# Fitting a nanobody to a Vibrio HPt domain, swap by swap

The surface this nanobody covers on its target, an HPt domain-containing protein from Vibrio, is almost entirely helical. It mixes hydrophobic side chains with a series of negatively charged glutamates.

Target sequence: MIDFSPFFKELDNNSESIQLVLEAFLEEYRDCQRTINQLYKEQNWPQLFMLAHSLKGILTSFGETEVSALLTNIETQSRVNGPVNEVDINEICQLMPLVEFQVKRELDKSIDSPEQCE

Starting nanobody: QVKLEESGGGSVQAGGSLRLSCAASGHIYNVLLMGWFRQVPGKEREGVARIFQSSGRLWYADSVRDRFTISQDNAKNTVYLQMNSLKLEDTAIYYCTLLQATDNTGGGFQIVWGQGTQVTVSS

Folding the sequences together gives this model.
């Protein structure tokens, strides 16, 4: 479970800024586990590194820790041209939909109850 | 650092039109979206329109849907807001915004705001 509290504090609890970042995440990284898996199968380590790096950056900003740790492994391994650990790839693919669900749920809260953000 | 320069604001009669422009310059990395917010004095800043760079998807606030159109010029890193059928309640300071990944190796994000341009709609 992601604790978004530090992320909200960083944005001064500004609902529009929070919505902006959460929406951008979902647009840029929705179903990205498919891309991660494809890059792994292609052994495209430079592109896998770039995706892992950017995704980790956003997730750590949200206070996400589980996938972020796996992405750190992927980032490190791909930077030195592999091999990348397939177990970590598979675990990321299993966990990413849950992350996306939590972000979507959090975005829906921000939209549905603007008065609660007073 | 990234600079956003807005233009096109001003005064217009209700029912009229304005077109806002926002040019991004400086150290641009991985832009996730560009868009427009507005702020009425005494209220929180609210989103107006966004364009998402990867998908090309457009988003509009319900209050402006079908009246405002966001677009961009790929050659100039410029986003536009065409505002038609303007109403008194559209009076606000309009801010351009850009969300990008940072350039450091640790990742993250940066939200950049323009200086704002005043739009005033009179009856």
């Amino acid at each position: 479970m992601i604790d978004f509290s530090p992320f909200f504090k960083e944005l001064d609890n500004n609902s529009e800024s929070i919505q902006l970042v959460l929406e951008a995440f979902l647009e840029e990284y929705r179903d990205c586990q498919r891309t991660i898996n494809q890059l792994y199968k292609e052994q495209n380590w430079p592109q896998l590194f770039m995706l892992a790096h950017s995704l980790k950056g956003i997730l750590t900003s949200f206070g996400e820790t589980e996938v972020s740790a796996l992405l750190t492994n992927i980032e490190t391994q791909s930077r030195v041209n592999g091999p990348v650990n397939e177990v970590d790839i598979n675990e990321i693919c299993q966990l990413m939909p849950l992350v996306e669900f939590q972000v979507k749920r959090e975005l829906d809260k921000s939209i549905d109850s603007p008065e609660q953000c007073e | 650092q990234v600079k956003l320069e807005e233009s096109g604001g001003g005064s217009v009669q209700a029912g009229g039109s304005l077109r806002l422009s926002c040019a991004a310059s400086g150290h641009i990395y991985n832009v996730l979206l560009m868009g427009w917010f507005r702020q009425v004095p005494g209220k929180e800043r609210e989103g107006v329109a966004r364009i998402f760079q990867s998908s090309g998807r457009l988003w509009y606030a319900d209050s402006v849907r079908d009246r405002f159109t966001i677009s961009q010029d790929n050659a100039k890193n410029t986003v536009y807001l065409q505002m038609n059928s303007l109403k008194l309640e559209d009076t606000a300071i309009y801010y351009c915004t850009l969300l990008q990944a940072t350039d450091n190796t640790g990742g993250g994000f940066q939200i950049v705001w323009g200086q704002g341009t005043q739009v005033t709609v009179s009856s």

Numbering runs sequentially along each chain, without an antibody numbering scheme. All structures and binding outcomes here are computed, and none has been measured.

In the starting model, the binder's CDR2 loop meets the glutamates: R50 and R57 form salt bridges with target E23 and E27, respectively, and F52 lies against target E23, A24 and E27. In CDR3, L99, F109 and I111 gather around target V21. L33 in CDR1 and F37 in the framework cover target L20.

## Step 1: F52W

Computationally, the binder carrying F52W binds less well than the starting design. The phenylalanine rests on target E23, A24 and E27, but the tryptophan variant cannot be placed reliably. The double ring may be too bulky, though there are no new contacts to confirm that.

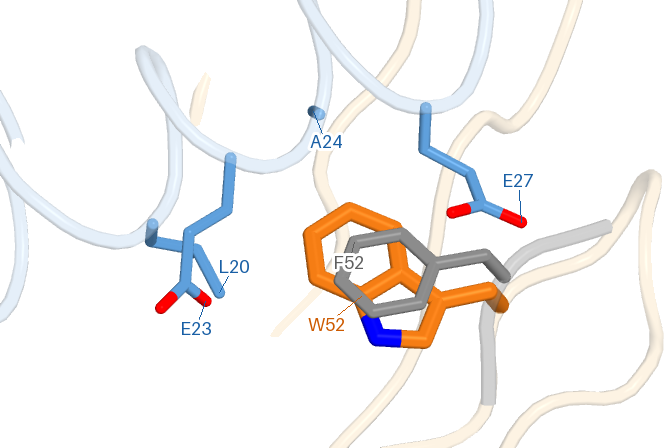
F52W beside target L20, E23, A24 and E27, with the old side chain gray, the new one orange and target residues blue. Here and below, any dashes link polar atoms that lie close in one sampled model; some don't hold up in repeat predictions, and the text doesn't count them.

## Step 2: R50H/R57Y

The short version for R50H/R57Y: worse predicted binding than the start. The new CDR2 side chains still touch target L20 and E27, but both salt bridges disappear, and binder L33 loses target A24. Giving up two positive charges on an acidic surface is a plausible cause, although neither swap is tested alone.

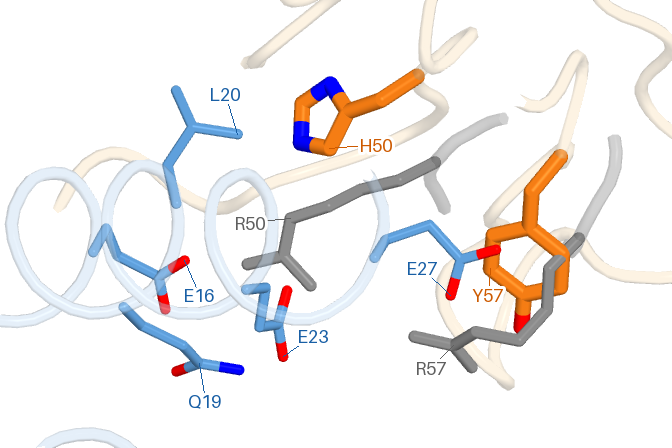
R50H/R57Y with target E16, Q19, L20, E23 and E27.

## Step 3: L33M/I111Y

Against the starting design, L33M/I111Y is predicted to make a far poorer binder. Originally, L33 in CDR1 covers target L20 and A24, while I111 in CDR3 meets target V21. The variant has no dependable binding geometry, so a poor fit of the longer methionine or larger tyrosine is only a guess.

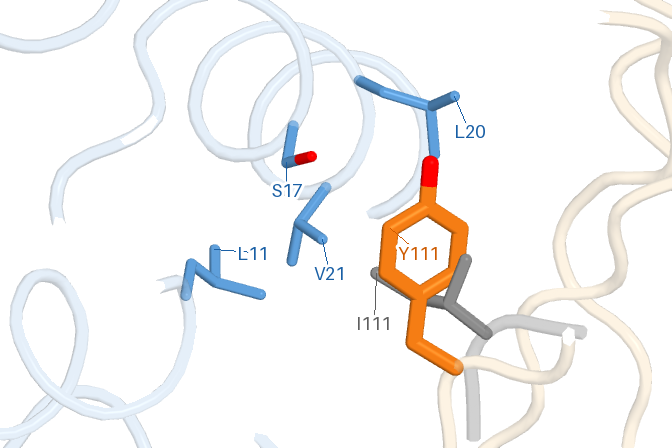
I111Y with target L11, S17, L20 and V21.

## Step 4: F52V

In the calculations, F52V compares very unfavorably with the start, and the binder's position becomes uncertain. Valine is hydrophobic, but probably too short to span target E23, A24 and E27 as the ring does. Together with step 1, this suggests that size and shape matter at binder position 52.

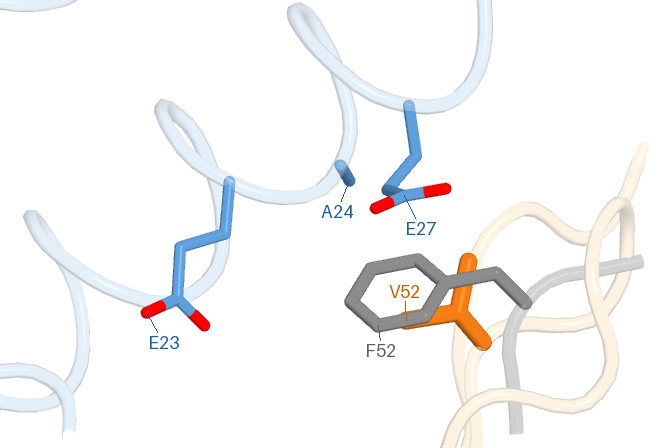
F52V with target E23, A24 and E27.

## Step 5: L33I/F52T/S54D

For L33I/F52T/S54D, the forecast is much worse binding than the start. No trustworthy arrangement emerges, so only the old contacts offer clues. Threonine removes the ring at binder position 52, isoleucine changes the shape facing target L20 and A24, and aspartate adds a negative charge where binder S54 meets target E28. Any of these could hurt.

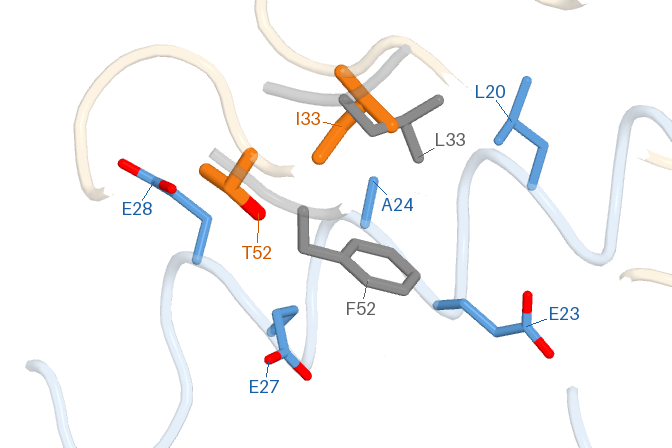
F52T and L33I with target L20, E23, A24, E27 and E28.

## Step 6: R50S/F109Y

R50S/F109Y is predicted to leave binding about unchanged, so the starting design stays. Binder S50 loses the salt bridge to target E23 and only grazes L20. In CDR3, Y109 trades packing against target F7, L11, V21 and S61 for a backbone hydrogen bond with S61.

New contacts may offset these and other losses: binder N30 hydrogen-bonds to target Y29, and binder F52 and W59 reach target L20. In this combination, at least, the E23 salt bridge appears dispensable.

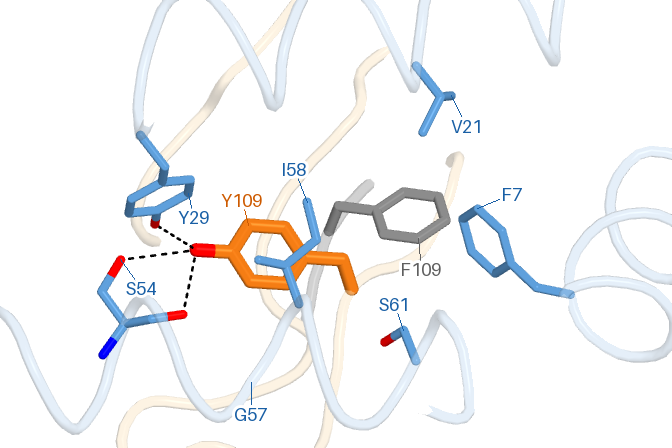
F109Y with target F7, V21, Y29, I58 and S61.

## Step 7: S54T

Computationally, the binder carrying S54T binds comparably to the start, and the swap is not kept. Threonine preserves this CDR2 position's backbone hydrogen bond to target E28 and adds another hydrogen bond to it. However, binder G47 loses its backbone bond to target E16, and binder R57 sits near the similarly charged target R30. These changes may cancel.

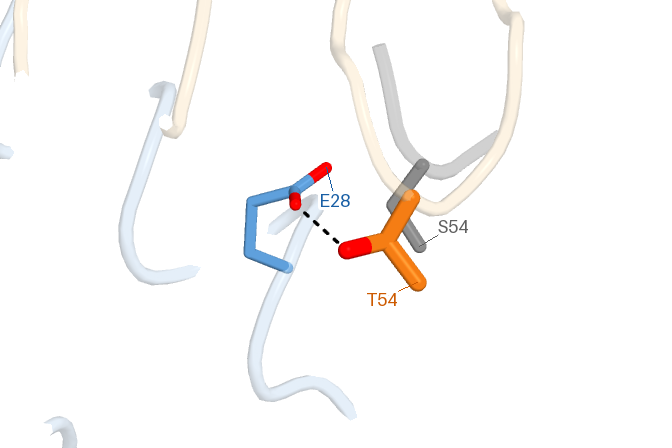
S54T with target E28.

## Step 8: L32M/F52Y

In brief, the L32M/F52Y variant is predicted to bind better than the start, and it becomes the best design so far. In CDR1, leucine touches only target E28, whereas methionine also reaches A24 and I58. Binder Y52 keeps the ring's contacts with target E23, A24 and E27 and adds a hydrogen bond to E23. Tyrosine offers a hydroxyl while preserving phenylalanine's shape, but either swap could supply the gain.

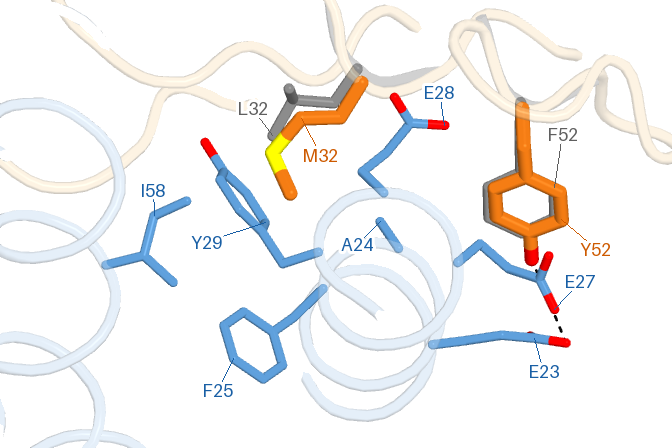
F52Y and L32M with target E23, A24, E27, E28 and I58.

## Step 9: A101W

Against the best design so far, A101W is predicted to make a better binder, and it is carried forward. The CDR3 alanine only brushes target Y29, S54 and I58, while tryptophan settles onto target G57 and I58. Glycine has no side chain, so it probably leaves room for a broad ring against the helix.

The surroundings adjust too. Binder F109 exchanges target L11 for I58 and F62, and framework R45 gains a salt bridge with target E16. Binder M32 and I111 lose target I58 and V21, respectively. Because the swap comes alone, the net gain belongs to it.

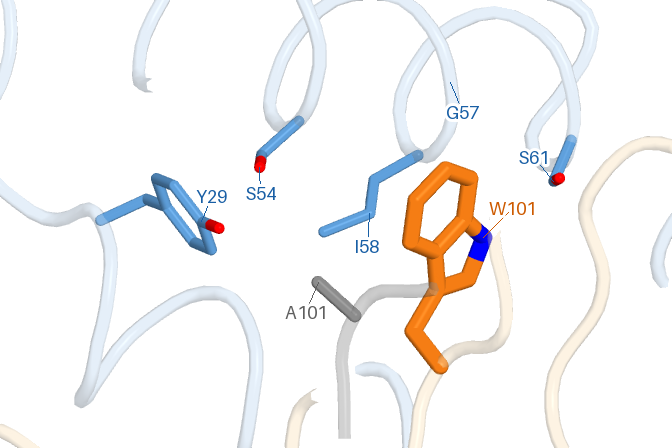
A101W with target Y29, S54, G57, I58 and S61.

## Step 10: M32L/M34V/Y52F/Q100R

The modelled binder carrying M32L/M34V/Y52F/Q100R compares unfavorably with the step 9 design and is dropped. Binder L32 keeps target A24 and adds E28. Binder F52 covers target A24 and E27 just as Y52 does, the tyrosine's bond to E23 being already absent. Binder positions 34 and 100 make no lasting target contact before or after, and CDR3 even gains contacts elsewhere. The contacts do not explain this decline.

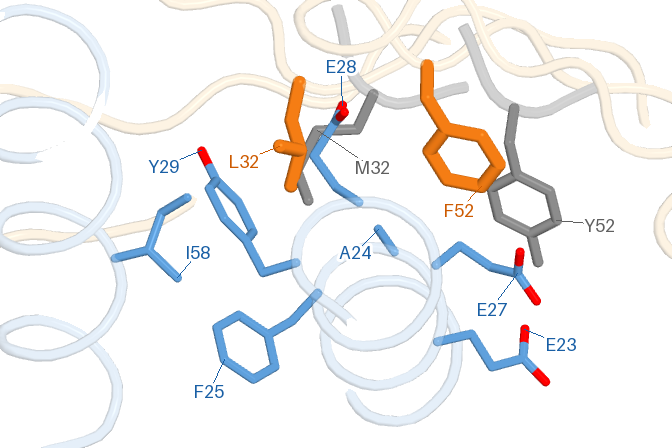
Y52F and M32L with target E23, A24, E27, E28 and I58.

## Step 11: S54Y/W59N/T97Y/D103N

The short version for S54Y/W59N/T97Y/D103N: worse binding is expected, so the step 9 design stays. Binder Y54 keeps the backbone bond to target E28 and adds packing, and Y97 makes fuller contact with target L20. In CDR3, however, N103 loses the aspartate's hydrogen bond and packing with target H53. Binder R50 also loses target L20, and framework W113 loses target E16. These losses may outweigh the gains. Binder position 59 has no stable target contact either way.

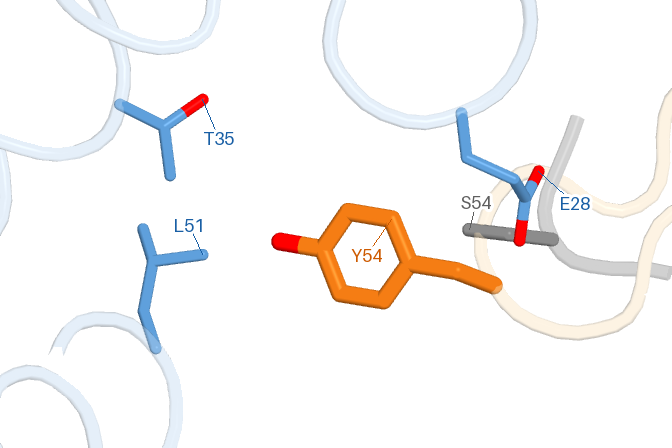
S54Y with target E28, T35 and L51.

## Step 12: N30G/M32L/T102D/F109W

Relative to the step 9 design, N30G/M32L/T102D/F109W is expected to improve binding, and all four swaps are kept. Binder W109 retains phenylalanine's hydrophobic partners, target F7, V21, I58 and F62. It loses a backbone bond to target E10 but hydrogen-bonds to target S61, plausibly through its ring NH. Binder W101 now also touches S61.

The restored binder L32 meets target E28 as well as A24, while binder positions 30 and 102 remain without lasting target contacts. F109W is an appealing explanation, but nothing isolates it.

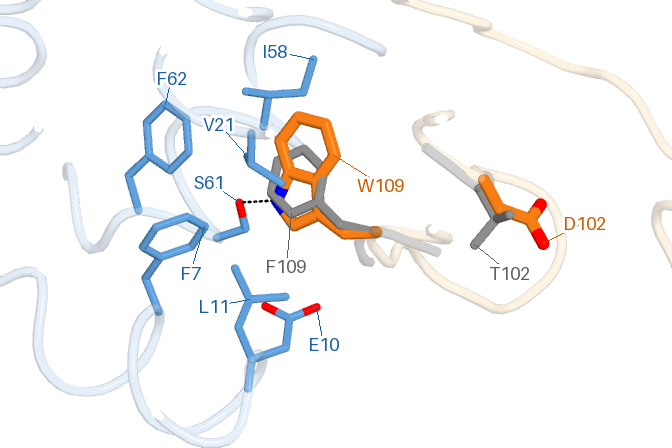
F109W and T102D with target F7, V21, I58, S61 and F62.

## Step 13: R50K/Y52I/S55A/D103Y

Computationally, R50K/Y52I/S55A/D103Y binds far less well than the step 12 design and is discarded. Binder K50 keeps the salt bridge to target E23 but loses L20, and I52 touches target E27 and E28 but leaves A24. Binder A55 loses the serine's hydrogen bonds to target E27 and E28, while Y103 scarcely reaches target H53. The blame cannot be divided, though losing the ring at position 52 echoes step 4.

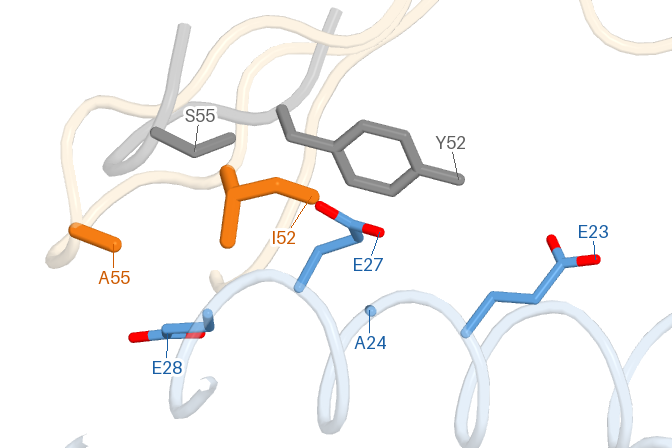
Y52I and S55A with target E23, A24, E27 and E28.

## Step 14: Y29S/Q100R/N104G

For Y29S/Q100R/N104G, the prediction is better binding than the step 12 design, making this the best design so far. None of these binder positions, one in CDR1 and two in CDR3, holds a target contact before or after, so contacts do not explain the gain. Loop shape or overall charge might contribute. Q100R also appears in the poorer variant of step 10, and its own effect is unknown.

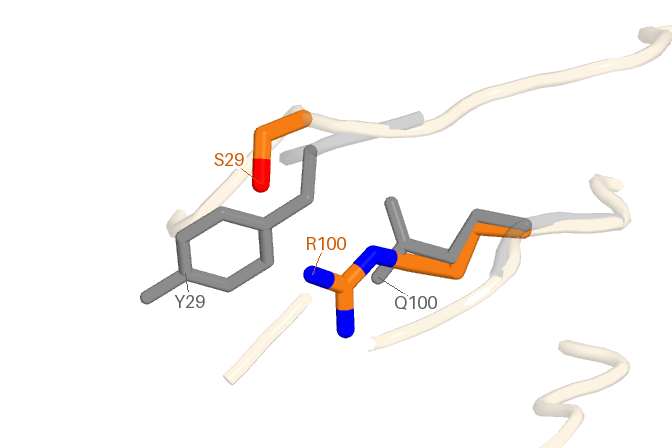
Y29S and Q100R, with no target residue close enough to be drawn.

## Step 15: Y52S/L99K/D103Q

Against the best design so far, Y52S/L99K/D103Q is predicted to make a much poorer binder, and it is not kept. The complex cannot be modelled with confidence. Serine removes the ring covering target A24, E27 and E28, lysine puts a charge where leucine meets hydrophobic target L20 and V21, and glutamine replaces the aspartate beside target H53. Each is a plausible liability.

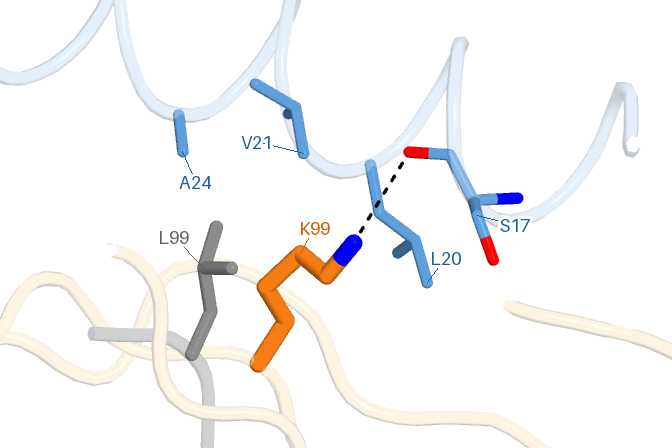
L99K with target S17, L20, V21 and A24.

## The resulting design: Y29S/N30G/F52Y/Q100R/A101W/T102D/N104G/F109W

The step 14 design is the best overall. Its interface is modelled with confidence, and it is predicted to bind far better than the start.

Final sequence: QVKLEESGGGSVQAGGSLRLSCAASGHISGVLLMGWFRQVPGKEREGVARIYQSSGRLWYADSVRDRFTISQDNAKNTVYLQMNSLKLEDTAIYYCTLLRWDDGTGGGWQIVWGQGTQVTVSS

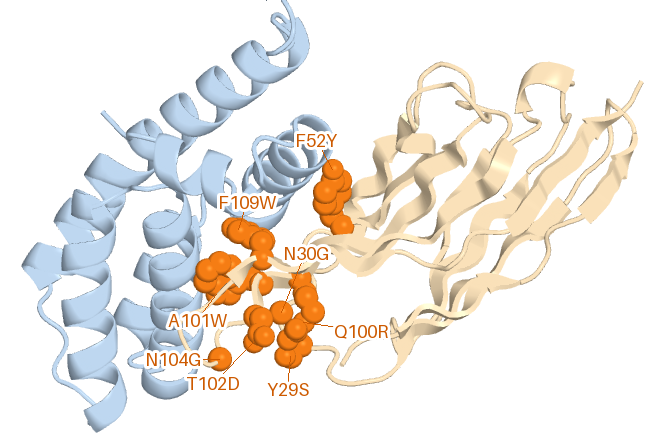
The whole final complex, with the target pale blue, the binder pale orange and side chains that differ from the start as orange spheres.

## What this target wants from a binder

The predictions favor large aromatic side chains in CDR3. Binder W101, over target G57 and I58, has the clearest support. Binder W109, against target F7, V21, I58 and F62, is favored as part of a group of swaps. Leucines at binder positions 33 and 99 suit the hydrophobic patch at target L20 and V21.

Along the acidic stretch, the predictions favor a single aromatic ring at binder position 52, with tyrosine in the best design. That design also keeps R50 and R57 opposite target E23 and E27, S54 and S55 hydrogen-bonded to target E28, and D103 against target H53.

The models argue most directly against tryptophan or valine at binder position 52, and every combination that removes its ring fares far worse. With less certainty, since these swaps come in groups, they also discourage removing both CDR2 arginines, placing a charge at position 99, or giving up the contacts of binder S55 and D103.